Single replacements in an antibody Fv modelled against a Bacteroidota anti-sigma factor antagonist

Target sequence: MEFTYKIEEKKDYCVLHFSGNLIEKSQALEMFDRFEELLNKDCKKFVIDMAGFKYMNSTGLNTLITILTKARKSGGEAIIASVPDNIKSLMLITKLNNIFTIAGNESEAEKLFLKEA

Starting Fv: VH: QVQLVQSGAEVKKPGSSVKVSCKASGGSSFPYPIGWVRQAPGQGLEWVGSVFRFFDEINYARKFQGRVTITADKSSNIAYMELTSLRFEDTAVYYCARRSEDLEGEANWHSLHLLDVWGQGTTVTVSS VL: QSALTQPPSASGSPGQSVTISCTGTYNDVVNIDHVSWYQQHAGKVPKLMIFEVSKRPSGVPDRFSGSKSGNTASLTVSGLQAEDEADYYCSSYDDSLNKWVFGGGTKLTVL

Structure prediction before any mutation:
């Protein structure tokens, strides 16, 4: 049930693979440090892959929004892939999807980034 | 446009309880937190608690812990705040508030919690 | 005492500018980066005037502006008008504790 992550650096974008439960900000502190490092290395295109993700509370959603906002503020782009249906529904109802791109999976996210090229 | 309509004024004796309702109309009610704020005569705004029905999360100000119960029914557009063991100092106007669907801004957490639509207030008077 | 401190009163003459301060008294508890400001006329419900330090909801005149410096947020009302006479509250949402914090309020008088 512990939050874990894995970073996969690809030629044209980076992927953050999230797994487990995200319910406290402290669970993501190391991940934030690694994310900042990727931003400093000129990675500007990110996929947040939630296929292994199980549960988030309101704090977990806040953490996800913080990541996406940071990517945008640094001049980058972020796509959320494989978001749980209930979280996707919340994003649609509150119009958070108007600010962030949602893809069905990582492959779809890659196609969206390639279409911009 | 969402509007919040609250139940009417109440006069209560010390030691009793009050339950205030807050009905949302003209928009989705459950995807935004609903906050409860009170204001005693001549005093400032004081947060009582909130409910984020989407996550089934309820938070109370420490001062009210143990005396307040906040609920929101997903099947209706009504939220409730019940305050028990009433004291004279609980005399106040009680407001419900939440974010409007029209408020535009950057995607961040704090903007989901904004209180820009307010109910008309419910005056609760505690007297013997 | 509130974790957000405001002066109890402020005043100005029509056409002038007035600045109301909001200072965090517990720096590690209150995030000034996400301050909101509310206007409340006597007997009326509060109205959101500023959010996210400096953003105005639709319909709020641009003579209302917000800023921050250090641990202090500021609401500035320029071109002061009689209808600006009201109580003003700063507020912040503490996302660690999932609670709202309100300042004690400032009564703005237009002379």
């Amino acid at each position: 049930m512990e939050f874990t992550y894995k970073i996969e650096e690809k030629k044209d974008y980076c992927v953050l693979h999230f797994s487990g439960n995200l319910i406290e900000k402290s669970q993501a502190l190391e991940m934030f440090d690694r994310f900042e490092e990727l931003l400093n290395k000129d990675c500007k295109k990110f996929v947040i892959d939630m296929a292994g993700f199980k549960y988030m509370n309101s704090t977990g959603l806040n953490t996800l929004i913080t990541i996406l906002t940071k990517a945008r503020k640094s001049g980058g782009e972020a796509i959320i892939a494989s978001v749980p249906d209930n979280i996707k529904s919340l994003m649609l109802i509150t119009k958070l999807n108007n600010i962030f791109t949602i893809a069905g999976n990582e492959s779809e996210a890659e196609k969206l980034f390639l279409k911009e090229a | 446009q969402v509007q919040l309509v609250q139940s009417g004024a109440e006069v209560k004796k010390p030691g009793s309880s009050v339950k205030v309702s807050c009905k949302a109309s003209g928009g989705s009610s459950f995807p935004y937190p609903i906050g409860w704020v009170r204001q005693a005569p001549g005093q400032g705004l004081e947060w009582v608690g909130s409910v984020f029905r989407f996550f089934d999360e309820i938070n109370y100000a420490r001062k009210f812990q143990g005396r307040v119960t906040i609920t929101a029914d997903k099947s209706s557009n009504i939220a409730y705040m019940e305050l028990t063991s009433l004291r004279f100092e609980d005399t106040a106007v009680y407001y419900c508030a939440r974010r409007s669907e029209d408020l535009e801004g950057e995607a961040n957490w704090h903007s989901l919690h904004l209180l820009d639509v307010w109910g008309q207030g419910t005056t609760v008077t505690v007297s013997s | 005492q509130s974790a957000l401190t405001q002066p109890p009163s402020a005043s100005g003459s029509p056409g002038q500018s007035v600045t109301i301060s909001c200072t965090g008294t517990y720096n590690d508890v209150v995030n000034i980066d996400h301050v909101s400001w509310y206007q409340q006329h006597a007997g009326k419900v509060p109205k959101l005037m500023i959010f996210e330090v400096s953003k105005r909801p639709s319909g709020v005149p641009d003579r209302f502006s917000g800023s921050k410096s250090g641990n202090t947020a500021s609401l500035t009302v320029s071109g002061l008008q009689a209808e600006d006479e009201a109580d003003y509250y700063c507020s912040s949402y503490d996302d660690s504790l999932n609670k709202w914090v309100f300042g004690g309020g400032t009564k703005l008088t237009v002379l």

Numbering is sequential along each chain. Heavy- and light-chain residues carry the prefixes H: and L:, and unprefixed residues belong to the target. All structures and effects described here were computed, and real binding may differ.

The site was largely helical. One stretch included Ser58, Leu61 and Asn62, just after a loop bearing Asn57, and another presented Asn86, Ile87, Leu90, Ile93 and Thr94. In CDR-H1, H:Pro31 lay against Ile93 and H:Tyr32 against Thr94. In CDR-H2, H:Phe52 and H:Glu57 met Ser58, H:Phe54 covered the area around Leu90, and H:Phe55 spanned both stretches. CDR-H3 contributed H:Ala107, H:Trp109 and H:Leu112, while L:Asp95 of CDR-L3 reached Lys25 and Asn62. Each variant was made from, and compared with, the best design to that point, termed the working design.

(1) H:S28H was predicted to bind about as well as the starting Fv. The CDR-H1 serine had only grazed Ile93, whereas the larger histidine rested against it; elsewhere, H:Ala107 lost contact with Ile99. Covering more of Ile93 brought no net benefit, and the serine was retained.

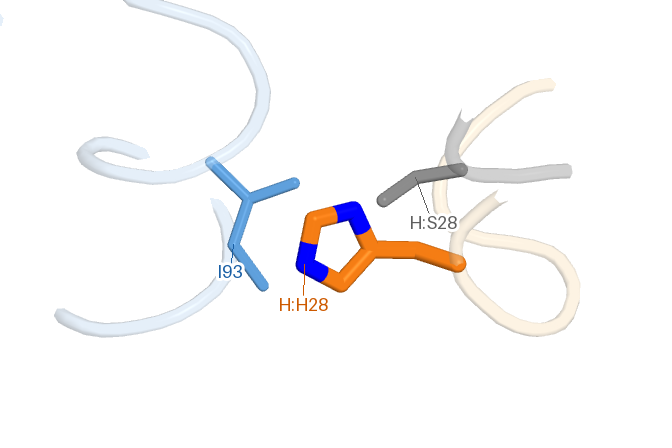
H:S28H beside Ile93, with the old side chain in gray, the new one in orange and the target residue in blue. Here and below, any dashes link polar atoms that lie close in one sampled model; the discussion ignores those that don't recur across predictions.

(2) With H:F55G, the Fv was predicted to bind far worse. The phenylalanine had contacted Asn57, Ser58, Leu61, Ile87 and Leu90, and without it no reliable binding arrangement was found. Glycine has no side chain to cover this partly hydrophobic surface and probably also loosened the loop. The replacement was discarded.

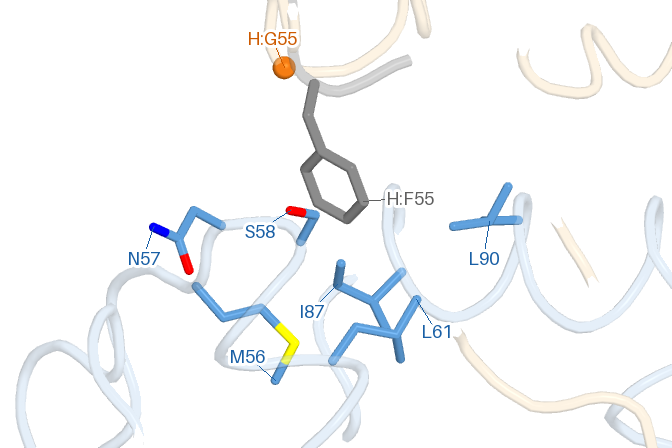
H:F55G laid onto the earlier design's pose, with Asn57, Ser58, Leu61, Ile87 and Leu90.

(3) The H:W109K variant was predicted to bind worse and was not kept. Tryptophan had lain across Ser58, Leu61 and Asn62, but lysine made no stable contact with the target. H:Ala107 also parted from Ile99, and L:Asp95 from Lys25 and Asn62. A flexible, charged side chain was presumably a poor substitute for a flat ring against this helix.

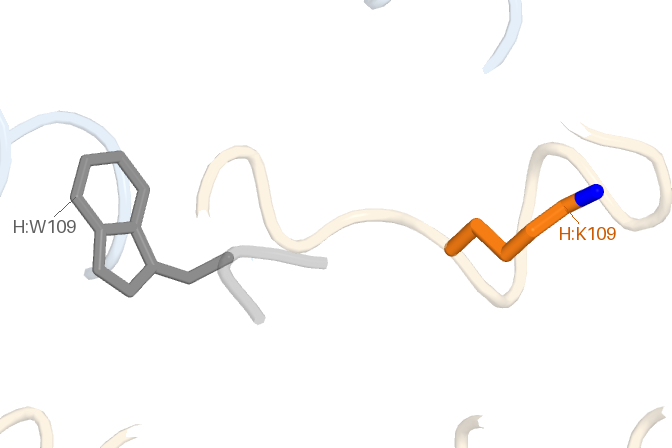
H:W109K with the old binder laid onto the new pose, where no target residue is close enough to be drawn.

(4) H:Y32L was predicted to bind worse, so the tyrosine stayed. Leucine still touched Thr94, as tyrosine had, but L:Asp95 lost its salt bridge to Lys25 and its hydrogen bond to Asn62. The local contacts did not explain the decline; one possibility is that the aromatic ring helped to set how the Fv sat on the target.

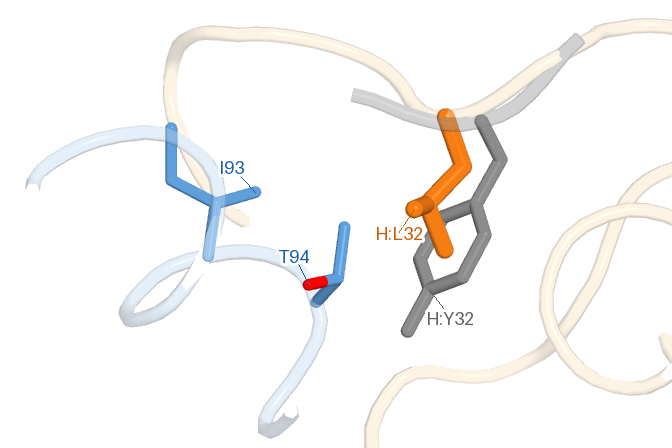
H:Y32L near Ile93 and Thr94.

(5) Predicted binding was essentially unchanged by H:Y32F. Phenylalanine preserved the contact with Thr94. Together with the leucine variant, this suggested that the ring mattered at this position and the hydroxyl group did not. The working design remained the starting Fv.

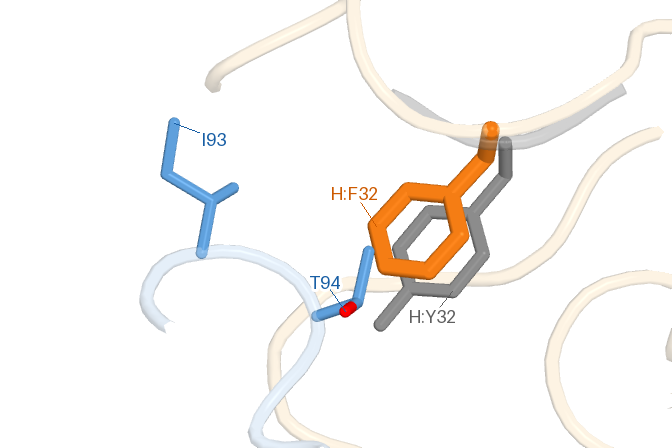
H:Y32F near Ile93 and Thr94.

(6) The Fv carrying H:E57I was predicted to bind far worse. Glutamate had formed hydrogen bonds to both the backbone and the side chain of Ser58, and the variant could not be placed on the target with confidence. Ser58 lies at the start of a helix, where exposed backbone NH groups favor a carboxylate partner. Isoleucine cannot accept hydrogen bonds through its side chain, and it was rejected.

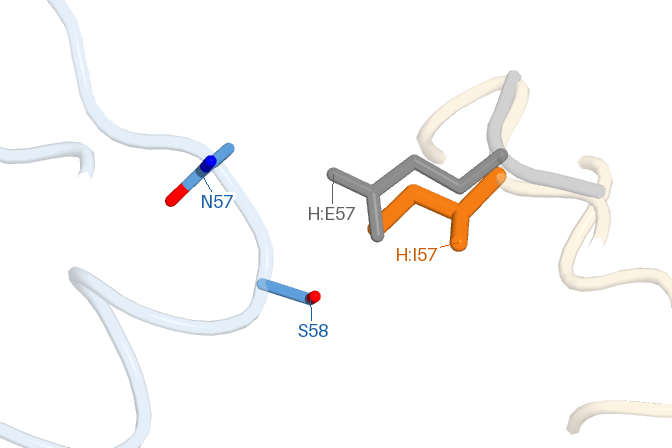
H:E57I laid onto the earlier design's pose, with Asn57 and Ser58.

(7) H:F52T was predicted to bind far worse and was dropped. The phenylalanine's only target partner had been Ser58, yet the threonine variant gave no dependable model of the complex. So modest a contact hardly accounted for the loss. The ring may also have supported neighboring binder side chains, a role for which threonine would be too small.

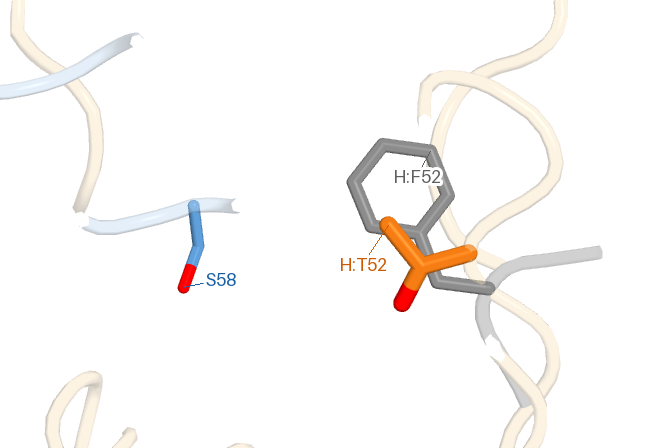
H:F52T beside Ser58.

(8) For H:E57A, predicted binding was far worse. Alanine removed the carboxylate that had bonded to Ser58, and the position of the Fv became uncertain. Because a small side chain fared as poorly as isoleucine, the missing hydrogen bonds were a likelier cause than crowding. Glutamate was retained.

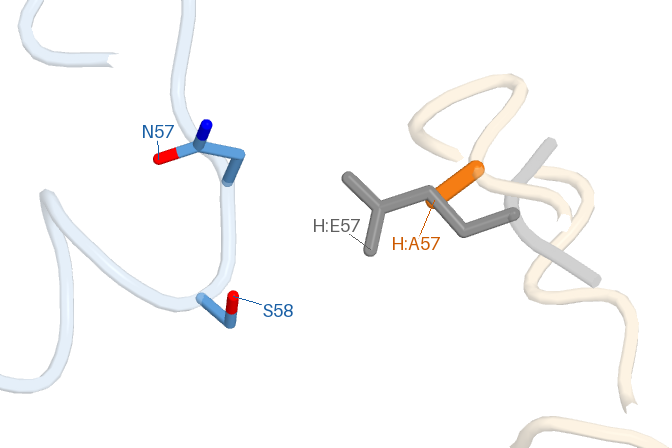
H:E57A near Asn57 and Ser58.

(9) The variant with H:F54N was predicted to bind far worse. Phenylalanine had rested on Asn86, Ile87 and Leu90, whereas asparagine yielded no convincing pose. A short polar amide probably could not shield the two aliphatic target residues as the ring had. The working design was left unchanged.

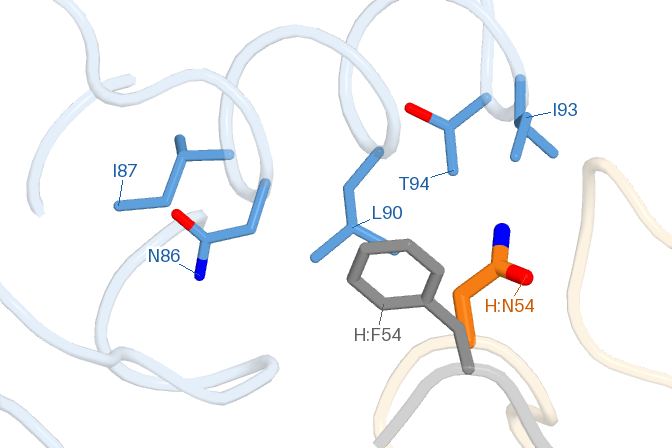
H:F54N with Asn86, Ile87, Leu90, Ile93 and Thr94.

(10) H:F54E was predicted to bind far worse and was set aside. The ring's contacts with Asn86, Ile87 and Leu90 again gave way to an ill-defined complex. Glutamate is longer than asparagine, but burying its charge against hydrophobic residues would be costly. Both results pointed to a need for a broad, mostly nonpolar side chain.

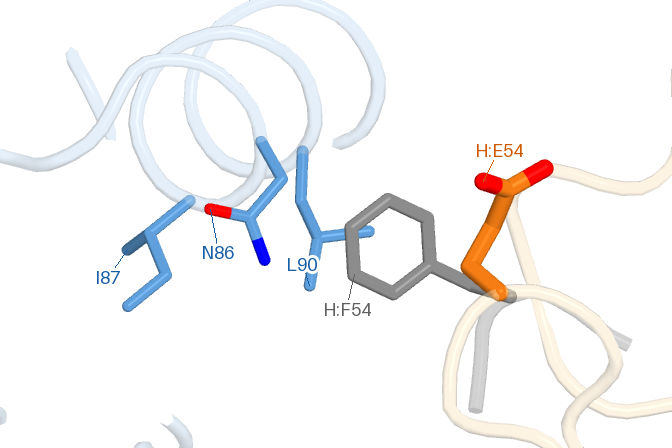
H:F54E with Asn86, Ile87 and Leu90.

(11) L:D95S made little difference to predicted binding. Aspartate had formed a salt bridge with Lys25 and a hydrogen bond with Asn62; serine merely brushed Asn62, while H:Leu112 gained contact with Leu96. Either the polar contacts were worth little, as is common where water competes for them, or the new packing compensated. Their loss was therefore unlikely to be the whole explanation for variants 3 and 4. Aspartate stayed in place.

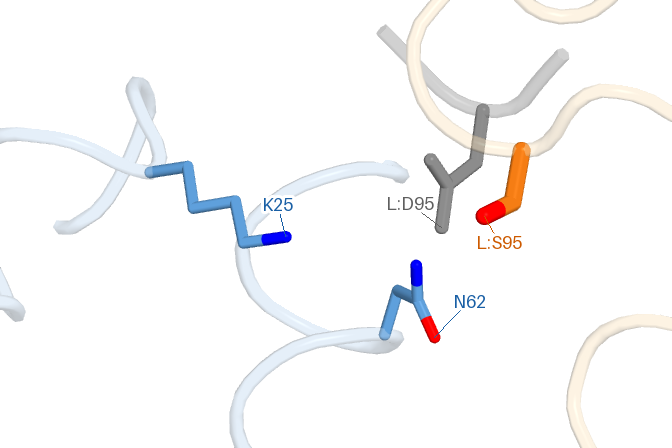
L:D95S with Lys25 and Asn62.

(12) H:F52W was predicted to bind better and became the working design. Tryptophan lay against Ser58, as phenylalanine had, and a new hydrogen bond appeared between the backbone of H:Glu101 and Lys95. The larger ring may have filled the space beside Ser58 more fully and helped CDR-H3 to settle. This fitted the threonine result in suggesting that the position favored aromatic bulk.

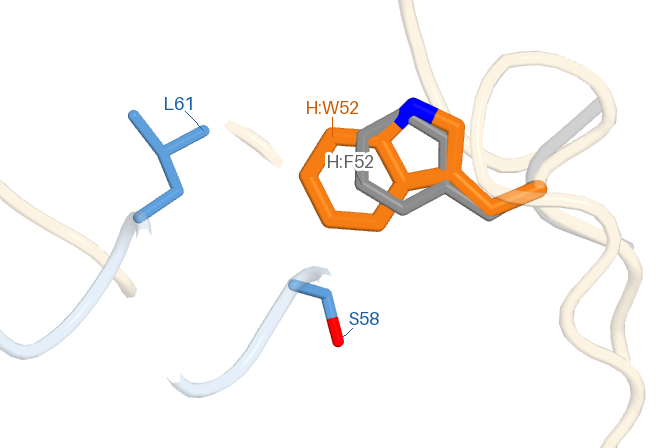
H:F52W with Ser58 and Leu61.

(13) Adding H:S28I left predicted binding much as it was. Isoleucine turned the serine's glancing contact with Ile93 into real packing, as histidine had done. Since neither a polar ring nor an aliphatic side chain helped, this contact appeared to be peripheral. The replacement was not carried forward.

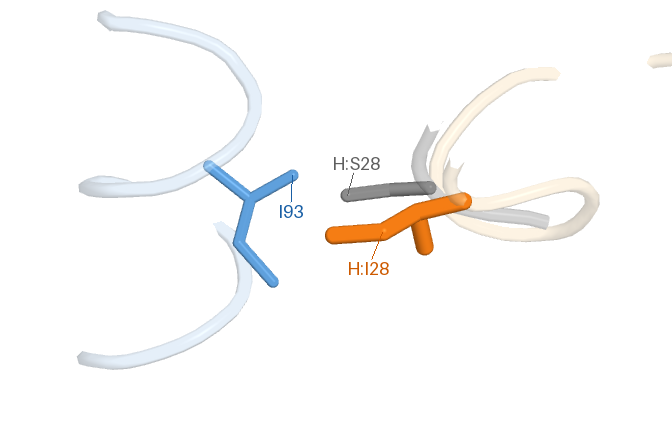
H:S28I beside Ile93.

(14) With H:W109F, the Fv was predicted to bind better, and the replacement joined H:F52W in the working design. Phenylalanine kept the tryptophan's contacts with Ser58 and Asn62 but exchanged Leu61 for Ile65, one turn further along the helix. The smaller ring may have seated more comfortably while still supplying the flat hydrophobic face that lysine lacked.

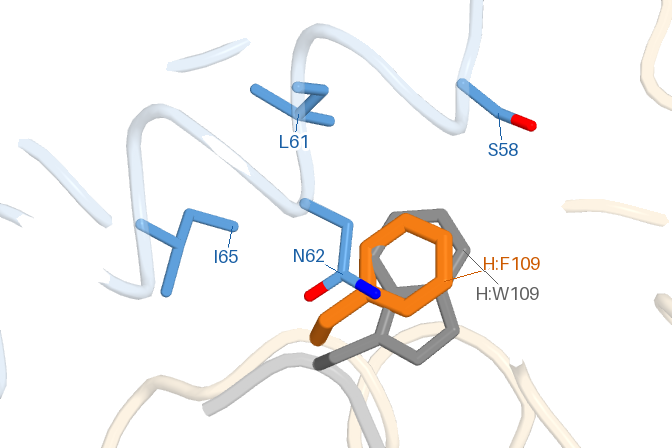
H:W109F with Ser58, Leu61, Asn62 and Ile65.

(15) The H:F55I variant was predicted to bind far worse. Isoleucine still met Asn57 and Ser58 but did not reach Leu61 or Leu90, both of which the phenylalanine had touched. Its neighbors shifted: H:Trp52 picked up Leu90, and H:Phe54 moved from Asn86 and Ile87 to Ser89 and Ile93. Hydrophobicity alone seemed insufficient, and the ring's reach across both helical stretches was probably what glycine and isoleucine each lacked. Phenylalanine was retained.

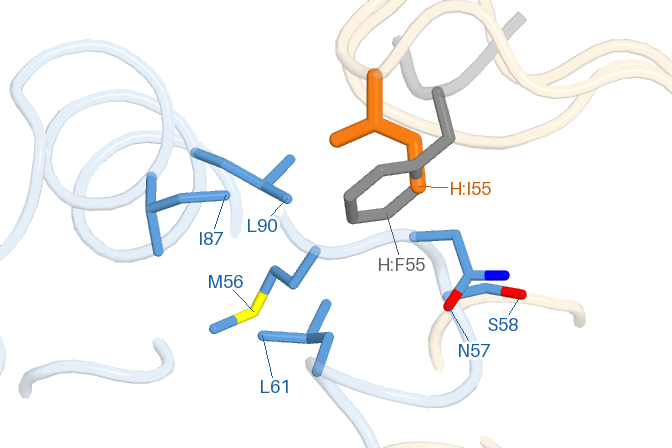
H:F55I with Asn57, Ser58, Leu61, Ile87 and Leu90.

(16) H:G105P was predicted to bind better and was taken into the working design. The CDR-H3 glycine had made no lasting target contact, whereas proline sat against Lys95 and Ile99. H:Leu112 gained Leu96 as H:Ala107 lost it, and H:Phe54 lost Ile87. Proline added nonpolar surface and may also have stiffened the long loop in a suitable shape; these effects could not be separated.

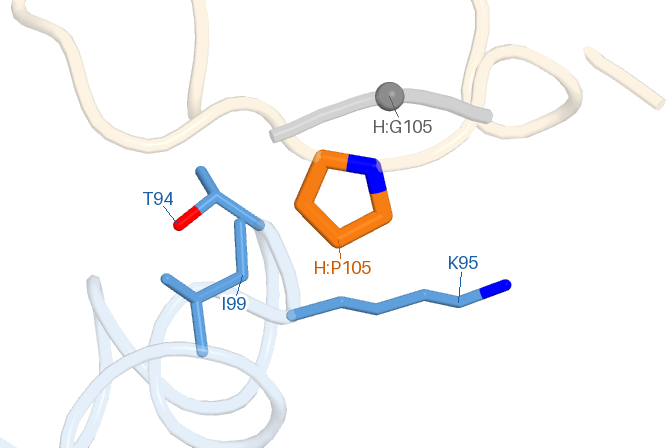
H:G105P with the old binder laid onto the new pose, showing Thr94, Lys95 and Ile99.

(17) H:F54Y was predicted to bind about equally well and was not adopted. Tyrosine kept the ring's contacts with Asn86 and Leu90 and added hydrogen bonds to the backbone of both, while H:Glu57 lost its packing against Ser58. The new bonds may only have repaid the cost of removing water from the hydroxyl group. Unlike asparagine and glutamate, tyrosine preserved the aromatic face, which probably explained why it was tolerated.

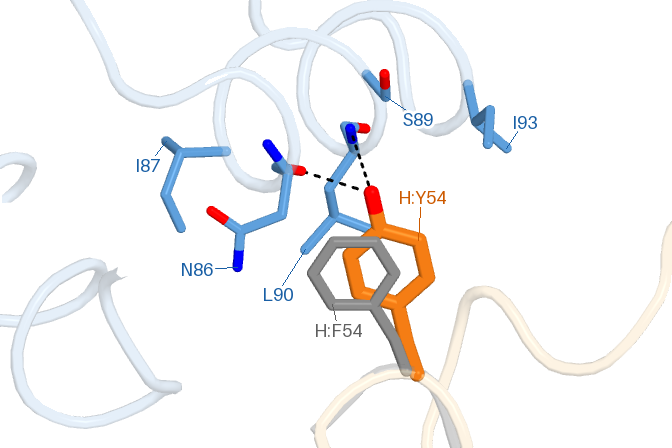
H:F54Y with Asn86, Ile87, Ser89, Leu90 and Ile93.

The best design overall was H:F52W+H:G105P+H:W109F. It was predicted to bind far better than the starting Fv, and its interface was modelled with confidence.

Final Fv: VH: QVQLVQSGAEVKKPGSSVKVSCKASGGSSFPYPIGWVRQAPGQGLEWVGSVWRFFDEINYARKFQGRVTITADKSSNIAYMELTSLRFEDTAVYYCARRSEDLEPEANFHSLHLLDVWGQGTTVTVSS VL: QSALTQPPSASGSPGQSVTISCTGTYNDVVNIDHVSWYQQHAGKVPKLMIFEVSKRPSGVPDRFSGSKSGNTASLTVSGLQAEDEADYYCSSYDDSLNKWVFGGGTKLTVL

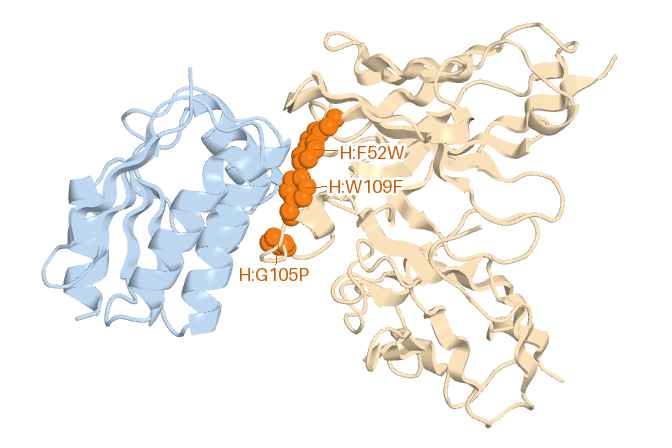
The whole final complex, with the target in pale blue, the binder in pale orange and side chains that differ from the start as orange spheres.

For this target, the predictions favored an aromatic cluster in CDR-H2 beside a polar anchor. H:Phe55 spanned Ser58, Leu61, Ile87 and Leu90; phenylalanine or tyrosine at H:54 covered Asn86 and Leu90; and a large ring at H:52, best of all tryptophan, lay against Ser58. The anchor was the carboxylate of H:Glu57, hydrogen-bonded to Ser58. In CDR-H3, the preferred residues were phenylalanine at H:109, facing Asn62 and Ile65, and proline at H:105, facing Lys95 and Ile99. Either tyrosine or phenylalanine suited H:32 beside Thr94.

The predictions argued against replacing any of these rings with the small, aliphatic or charged residues tried, and against a nonpolar residue at H:57, with the heaviest penalties falling in CDR-H2. Extra packing on Ile93 from H:28 and extra hydrogen bonds from H:54 brought no expected gain, and the salt bridge from L:Asp95 to Lys25 appeared dispensable.